The starting design was an 82-residue helical minibinder, set against a bacterial HEPN domain-containing protein whose sequence here may cover only one domain.

Target sequence: MTNISLAQSYLTKAKKRLKILDVLMSEAAYSDVIREAQEIVEPALKGMLRHVGIEPPHWHDVGGLLLEHRDRFPEPVLAHLEEMAAISTWLRKERELSFSGDLDFIPTAEYTLEDARKAIEGAILSVRLAEAVIPWPER

Starting binder: NKEEEDLFLRTALLQIVTQLYLIVKSAIKKKGGNEKFKDEAEDIKEDFADILFDEDDIEKVIKSADKTIDKLIKLYKKVKNQ

This is the structural model for those sequences.
Amino acid sequence: MTNISLAQSYLTKAKKRLKILDVLMSEAAYSDVIREAQEIVEPALKGMLRHVGIEPPHWHDVGGLLLEHRDRFPEPVLAHLEEMAAISTWLRKERELSFSGDLDFIPTAEYTLEDARKAIEGAILSVRLAEAVIPWPER
Amino acid sequence: NKEEEDLFLRTALLQIVTQLYLIVKSAIKKKGGNEKFKDEAEDIKEDFADILFDEDDIEKVIKSADKTIDKLIKLYKKVKNQ
């Protein structure tokens, strides 16, 4: 593969964004960790869909679509697919709650360190699954 | 549609670098606004912006983004440890 594909672009976006989460944790910016984790999980899963020939839809939580097409994914991914779909749904919902207040005011949802750690673990899992599906050219 | 795929990724990389740059800049301000650190952060961001706009090879842009992110994270750690 001499050119980057859309699936690889989604994976790259997710992987580079993942690098920021540790900095956000160091700032105790837990609501931002939740928001950024959703911004990692969404493209990771969309990249997986694209790779197996499914046009990613425009909505944010595509975990159900992955489950609908589970026959297209290899065994390591299948073992985690339901977990990943649940994480995608949770992060999508929490992203709305963390941003649901007036844009001129502080978000109404409060998040703990434990919530942020769950979100990071979910983001890491999504990237790992996407890496298992989407081939990346080696140097 | 290779042009759309390229633009998608370049936009995403710029957003990621910009977000991290702003986090670093905020950390510098909280620690007293050291001008040397501010200049370093700006130089790192501007070097990436130059590559983003001038470099046609997306793989080279991705490598530059990785280096830029790593530099910003290292700077962040220096700021936190001052």
């Amino acid at each position: 593969m001499t050119n980057i594909s859309l699936a690889q672009s989604y994976l790259t976006k997710a992987k580079k964004r993942l690098k920021i989460l540790d900095v956000l944790m160091s700032e105790a910016a837990y609501s931002d960790v939740i928001r950024e984790a959703q911004e990692i999980v969404e493209p990771a899963l969309k990249g997986m869909l694209r790779h197996v020939g499914i046009e990613p839809p425009h909505w944010h939580d595509v975990g159900g679509l992955l489950l609908e097409h589970r026959d297209r994914f290899p065994e390591p991914v299948l073992a985690h697919l339901e977990e990943m779909a649940a994480i995608s749904t949770w992060l999508r919902k929490e992203r709305e709650l963390s941003f649901s207040g007036d844009l001129d005011f502080i978000p109404t949802a409060e998040y703990t360190l434990e919530d942020a750690r769950k979100a990071i673990e979910g983001a890491i899992l999504s990237v790992r699954l996407a890496e298992a599906v989407i081939p990346w050219p080696e140097r | 549609n290779k042009e759309e795929e390229d633009l998608f990724l370049r936009t995403a990389l710029l957003q990621i670098v910009t977000q991290l740059y702003l986090i670093v800049k905020s950390a510098i301000k909280k620690k007293g606004g050291n001008e040397k650190f501010k200049d370093e952060a700006e130089d790192i961001k501007e070097d990436f912006a130059d590559i983003l706009f001038d470099e046609d090879d997306i793989e080279k842009v991705i490598k530059s983004a990785d280096k830029t992110i790593d530099k910003l994270i290292k700077l962040y750690k220096k700021v936190k440890n001052q």

All structures and binding effects were model predictions, and experiments might show something different.

The binder lay on a mostly helical surface, touching it with helices 1 and 3. Along helix 1, its Phe8, Leu9 and Ala12 covered the target's Ser9, Tyr10, Thr12 and Lys13, while its Ile16, Leu20 and Ile23 met the target's nonpolar Ile20, Val23 and Leu24. Helix 3 added charge pairs: binder Asp66 and Asp70 engaged target Lys16 and Lys19, and binder Lys80 paired with target Glu27.

## Design 1: positions 69 and 80

Changing binder Ile69 to Val and Lys80 to Arg made predicted affinity fall far below that of the start. Valine, one carbon smaller, still touched target Lys19 but no longer reached Lys16. The arginine gave up the salt bridge to target Glu27 and hydrogen-bonded to the backbone of Ser26 instead. Either loss could have mattered.

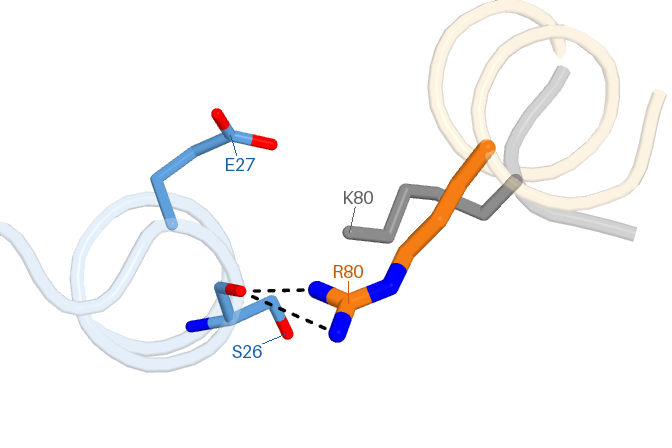
Binder Lys80 to Arg beside target Ser26 and Glu27, with the old side chain gray, the new one orange and target residues blue. Throughout, dashed lines are the polar contacts of just the one model drawn; the text follows the consensus of the predictions, so the two can differ.

## Design 2: positions 9 and 63

With binder Leu9 to Glu and Lys63 to Asn, the design scored far below the start. Leucine had rested against target Ser9 and Thr12, whereas glutamate offered only a hydrogen bond to Ser9. Binder position 63 made no lasting contact in either form, so the loss of nonpolar packing at position 9 seemed the likelier cause.

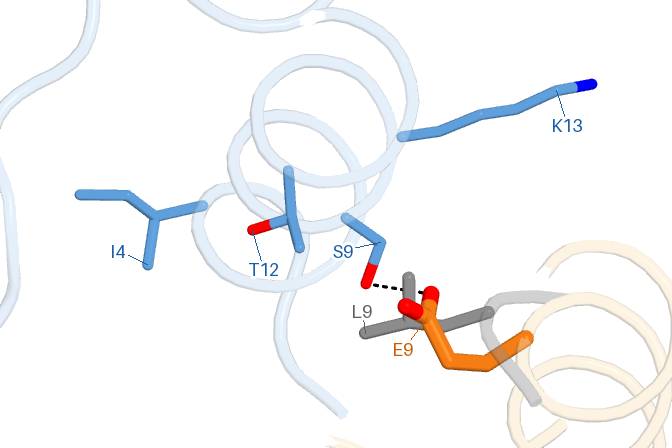
Binder Leu9 to Glu, with target Ile4, Ser9, Thr12 and Lys13.

## Design 3: positions 12 and 27

The replacements Ala12 to Ile and Ala27 to Leu left the binder much less likely to bind than the start, by the model. The first alanine had sat against target Lys13, and the second had grazed target Glu27. The variant could not be placed reliably, so crowding by the larger side chains remained only a guess.

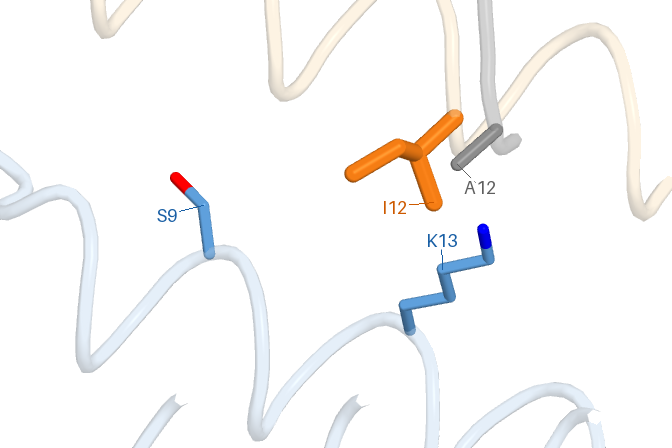
Binder Ala12 to Ile, with target Ser9 and Lys13.

## Design 4: positions 9 and 19

Binder Leu9 to Gly with Gln19 to Phe was predicted to destabilize the starting complex greatly. Phenylalanine traded a hydrogen bond to target Glu36 for packing against Ile20, Leu24 and Glu36. Glycine kept none of leucine's contacts, and neighboring binder Phe8 lost touch with target Ser9. Glycine also tends to weaken helices, which may have added to the cost.

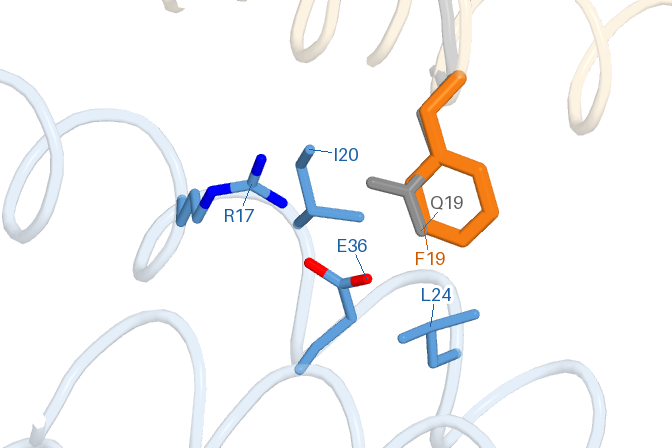
Binder Gln19 to Phe, with target Arg17, Ile20, Leu24 and Glu36.

## Design 5: positions 9 and 20

Predicted affinity fell steeply from the start after binder Leu9 to Phe and Leu20 to Arg. The binder settled in a different orientation, where neither new side chain held a steady contact. A charged arginine would plausibly suit target Val23 less well than leucine had, although the bulkier ring at position 9 could also have caused the shift.

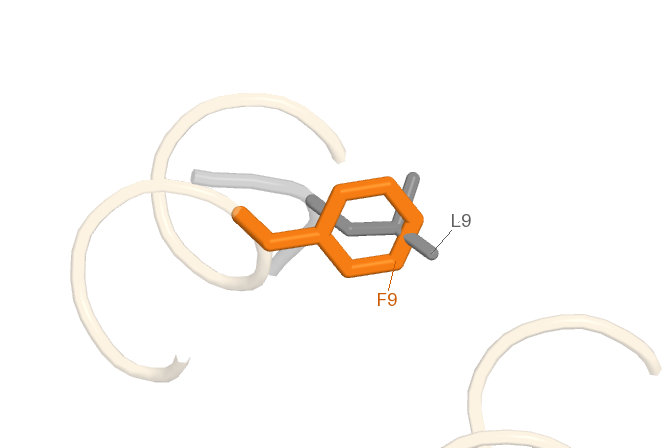
Binder Leu9 to Phe, with the old binder laid onto the new pose and no target residue near enough to draw.

## Design 6: positions 58 and 69

Combining binder Ile58 to Leu and Ile69 to Ala gave a design that scored below the start. Leucine kept the contact with target Ile4 and added Thr2. Alanine, however, only brushed target Lys19, where isoleucine had lain against both Lys16 and Lys19. Lysines have long hydrocarbon stems, and covering these may have been valuable.

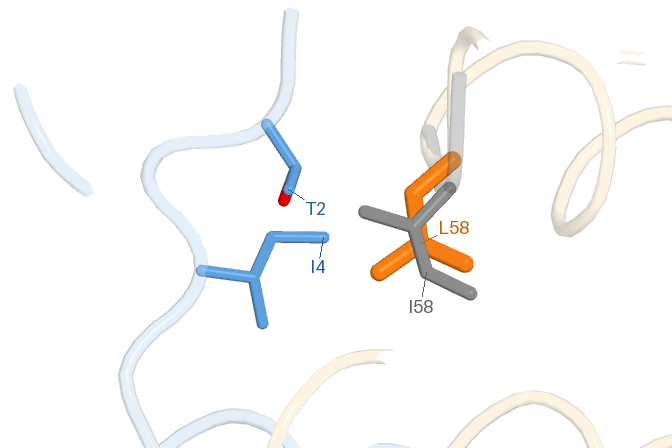
Binder Ile58 to Leu, with target Thr2 and Ile4.

## Design 7: positions 16 and 59

With binder Ile16 to Thr and Glu59 to Phe, predicted affinity rose far above that of the start. This became the best design so far, and both replacements were carried forward. Threonine preserved the contacts with target Lys16, Arg17 and Ile20. Glutamate had hardly reached target Thr2, whereas phenylalanine lay against Thr2 and Asn3 in the target's N-terminal loop. A broad ring covering that loop offered a plausible explanation, but neither replacement was tested alone.

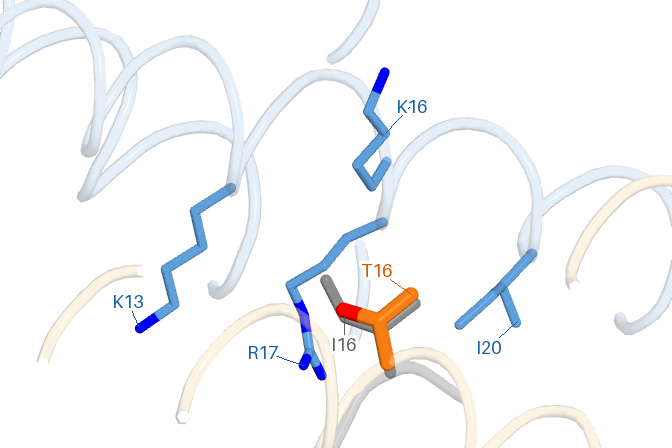
Binder Ile16 to Thr, with target Lys13, Lys16, Arg17 and Ile20.

## Design 8: positions 59 and 62

Changing Phe59 to Leu and Ile62 to Arg made the binder far less likely to bind, by the model, than design 7. The old residues had touched the target's N-terminal loop and Thr12, respectively. No dependable arrangement emerged for the variant, so contacts could not show whether the missing ring or the added charge mattered more.

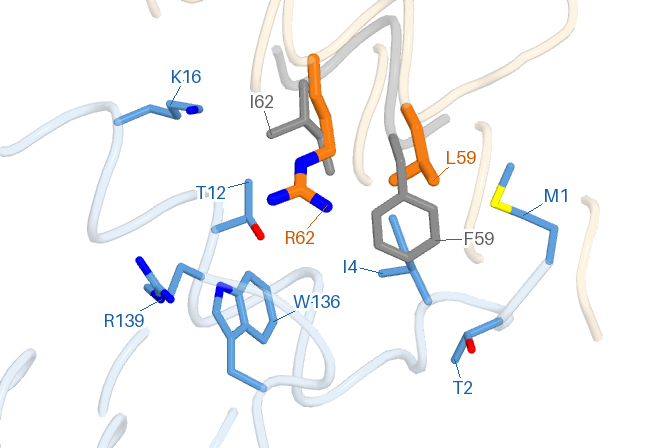
Binder Ile62 to Arg and Phe59 to Leu, with target residues including Thr2, Ile4, Thr12, Lys16 and Trp136.

## Design 9: positions 69 and 70

Binder Ile69 to Ala and Asp70 to Lys together scored far below the best design so far. Again the binder's placement was uncertain. Its aspartate had formed a salt bridge with target Lys19, so reversing the charge probably turned attraction into repulsion, while alanine offered less surface to the same lysine.

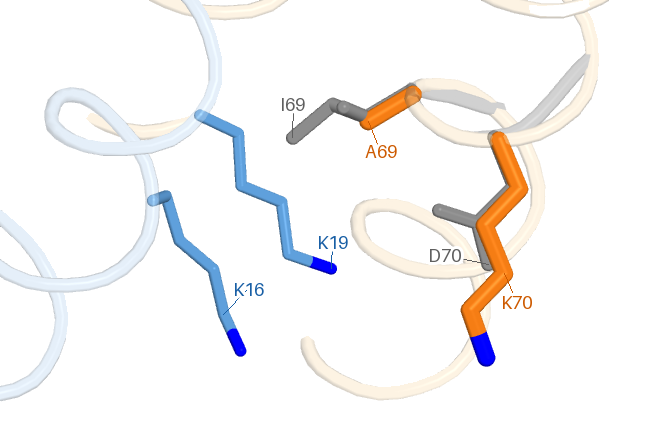
Binder Ile69 to Ala and Asp70 to Lys, laid onto the earlier design's pose beside target Lys16 and Lys19.

## Design 10: positions 59 and 80

The binder replacements Phe59 to Asp and Lys80 to Ile were predicted to destabilize the complex strongly relative to design 7. Aspartate merely skimmed the target loop that the ring had covered, and uncharged isoleucine could not form a salt bridge with target Glu27. Helix 3 thus lost interactions near both ends.

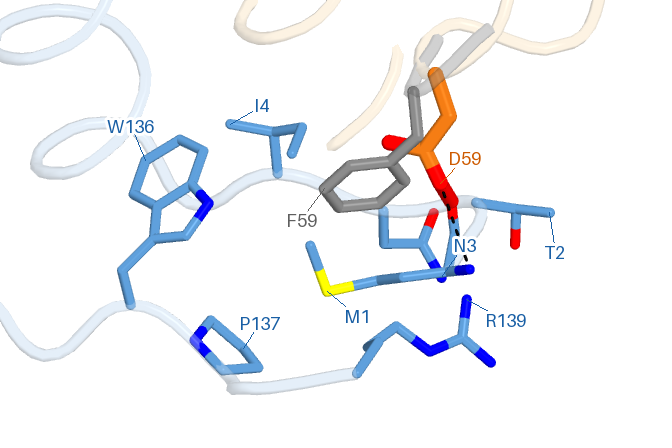
Binder Phe59 to Asp, with target Met1 through Ile4, Trp136, Pro137 and Arg139.

## Design 11: positions 59 and 73

After binder Phe59 to Ala and Ile73 to Trp, predicted affinity fell far below that of the best design so far. Alanine kept target Thr2 but lost Asn3. Tryptophan reached target Val23, yet binder Asp66 and Asp70 both lost their salt bridges to target Lys19. The large ring may have disturbed these nearby pairs.

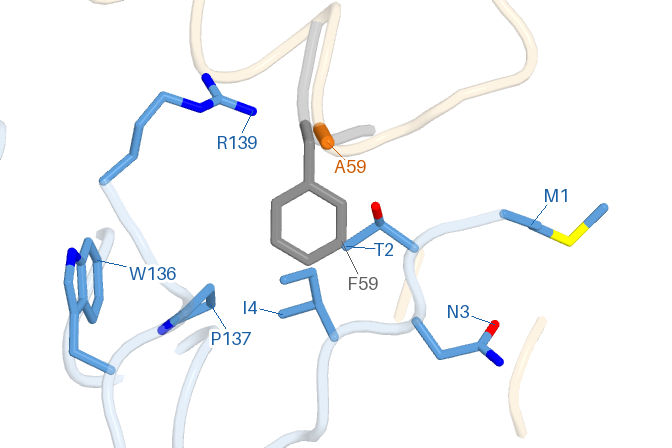
Binder Phe59 to Ala, with target Met1 through Ile4, Trp136, Pro137 and Arg139.

## Design 12: positions 19 and 76

Binder Gln19 to Asp with Tyr76 to His scored above design 7, and both were kept in the new best design so far. Glutamine had hydrogen-bonded to target Arg17 and Glu36. Aspartate formed a salt bridge with that arginine, and binder Thr16 gained a hydrogen bond to it too. These gains may have outweighed having a negative charge near target Glu36. Histidine lost tyrosine's contact with target Ser26 but kept Val23 and the hydrogen bond to Glu27. The share due to each replacement was unresolved.

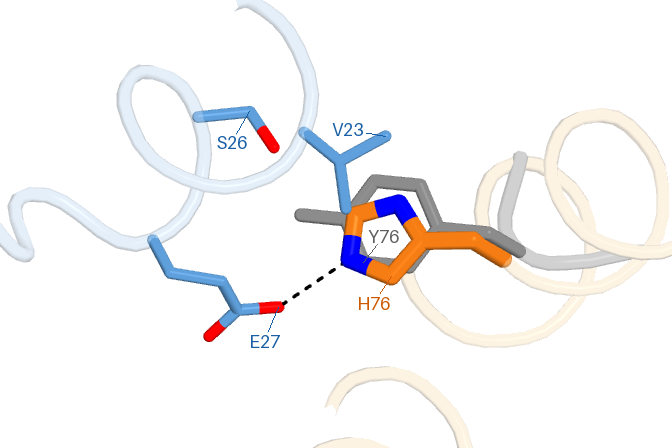
Binder Tyr76 to His, with target Val23, Ser26 and Glu27.

## Design 13: positions 5 and 9

Changing binder Glu5 to Asp and Leu9 to Tyr brought a large fall in predicted affinity from design 12. Both positions kept their packing partners, and tyrosine added a hydrogen bond to target Thr12. Elsewhere, some contacts formed, but binder Ile62 lost target Thr12 and binder Phe59 lost target Asn3. The ring may have nudged helix 3 aside, though the contacts did not clearly explain so large a drop.

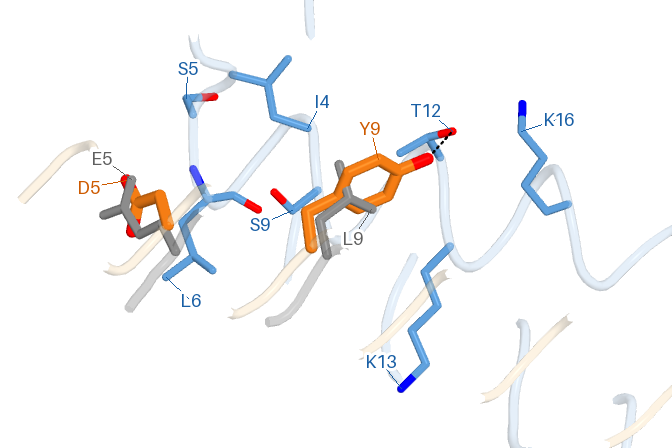
Binder Leu9 to Tyr and Glu5 to Asp, with target residues including Ile4, Leu6, Ser9 and Thr12.

## Design 14: positions 8 and 16

A binder carrying Phe8 to Gln and Thr16 to Gln was much less likely to bind than the best design so far, by the model. Phenylalanine had spanned target Leu6, Ser9 and Tyr10, and glutamine held none of them, probably a costly loss. At binder position 16, the hydrogen bond moved from target Arg17 to the backbone of Lys13.

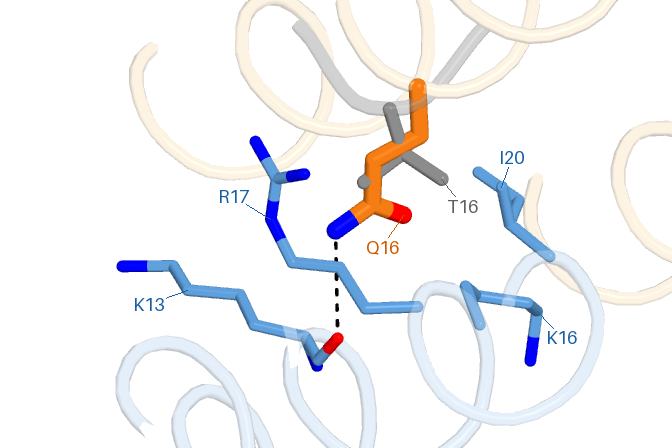
Binder Thr16 to Gln, with target Lys13, Lys16, Arg17 and Ile20.

## Design 15: positions 5 and 30

Binder Glu5 to Tyr and Lys30 to Glu left predicted affinity about level with design 12, and neither was kept. Tyrosine retained target Leu6, added Ser5 and hydrogen-bonded to Arg50. Glutamate replaced a salt bridge to target Glu27 with a close approach of like charges. A gain and a loss may have cancelled, or both may have been minor.

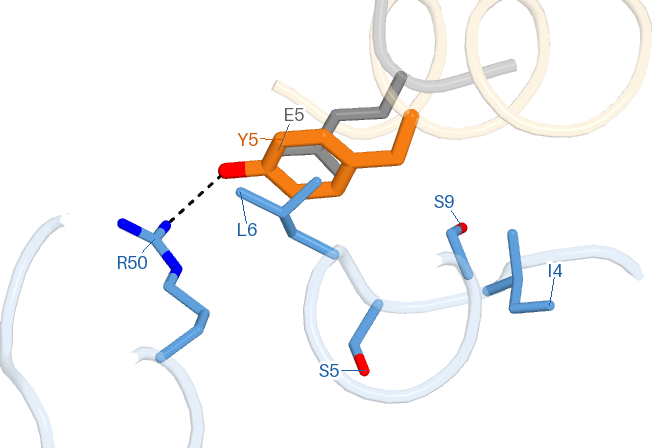
Binder Glu5 to Tyr, with target Ile4, Ser5, Leu6, Ser9 and Arg50.

## Design 16: positions 13 and 76

Pairing binder Leu13 to Tyr with His76 to Tyr was predicted to destabilize the complex greatly compared with design 12. Binder Tyr13 pressed against target Thr12 and Lys16, which leucine had only grazed, and binder Tyr76 regained target Ser26. However, binder Thr16 lost its hold on target Arg17, and binder Leu20 left target Val23. The added bulk may have displaced more useful contacts.

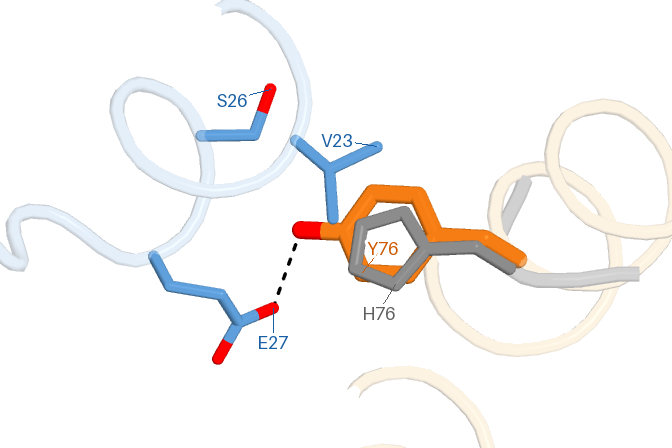
Binder His76 to Tyr, with target Val23, Ser26 and Glu27.

## The resulting binder

Design 12 was the best overall and scored far above the start, with a confidently predicted interface. It carried Ile16 to Thr, Gln19 to Asp, Glu59 to Phe and Tyr76 to His.

Final binder: NKEEEDLFLRTALLQTVTDLYLIVKSAIKKKGGNEKFKDEAEDIKEDFADILFDEDDIFKVIKSADKTIDKLIKLHKKVKNQ

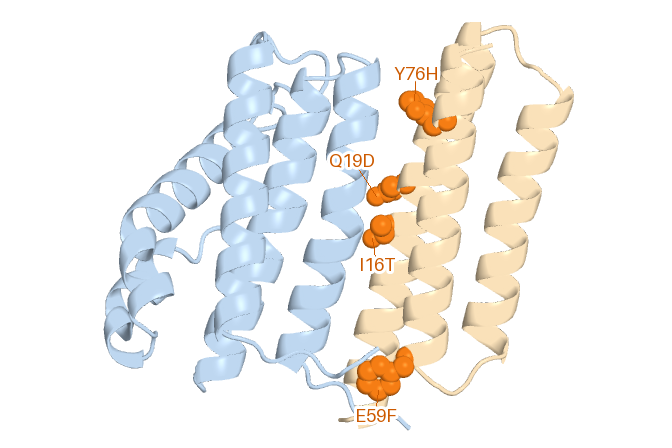
The whole final complex, with the target pale blue, the binder pale orange and side chains that differ from the start as orange spheres.

Because replacements came in pairs, each positional preference was an inference. On binder helix 1, the predictions favored an aromatic Phe8 over target Leu6, Ser9 and Tyr10, a medium nonpolar Leu9, a small Ala12, and a nonpolar Leu20 against target Val23. They also favored polar partners for target Arg17, supplied by binder Thr16 and Asp19.

On helix 3, they favored a ring at position 59, which in the final complex touched target Asn3, Ile4 and Pro137, along with isoleucines at binder positions 62 and 69. Acidic binder Asp66 and Asp70 matched target Lys16 and Lys19, while binder His76 and Lys80 gave target Glu27 a hydrogen bond and a salt bridge.

The predictions went against designs that replaced binder Leu9 or Phe59, shortened Ile69, put arginine at nonpolar interface positions, or broke the salt bridges to target Lys19. Extra bulk and new hydrogen bonds generally did not pay when established contacts were lost alongside them.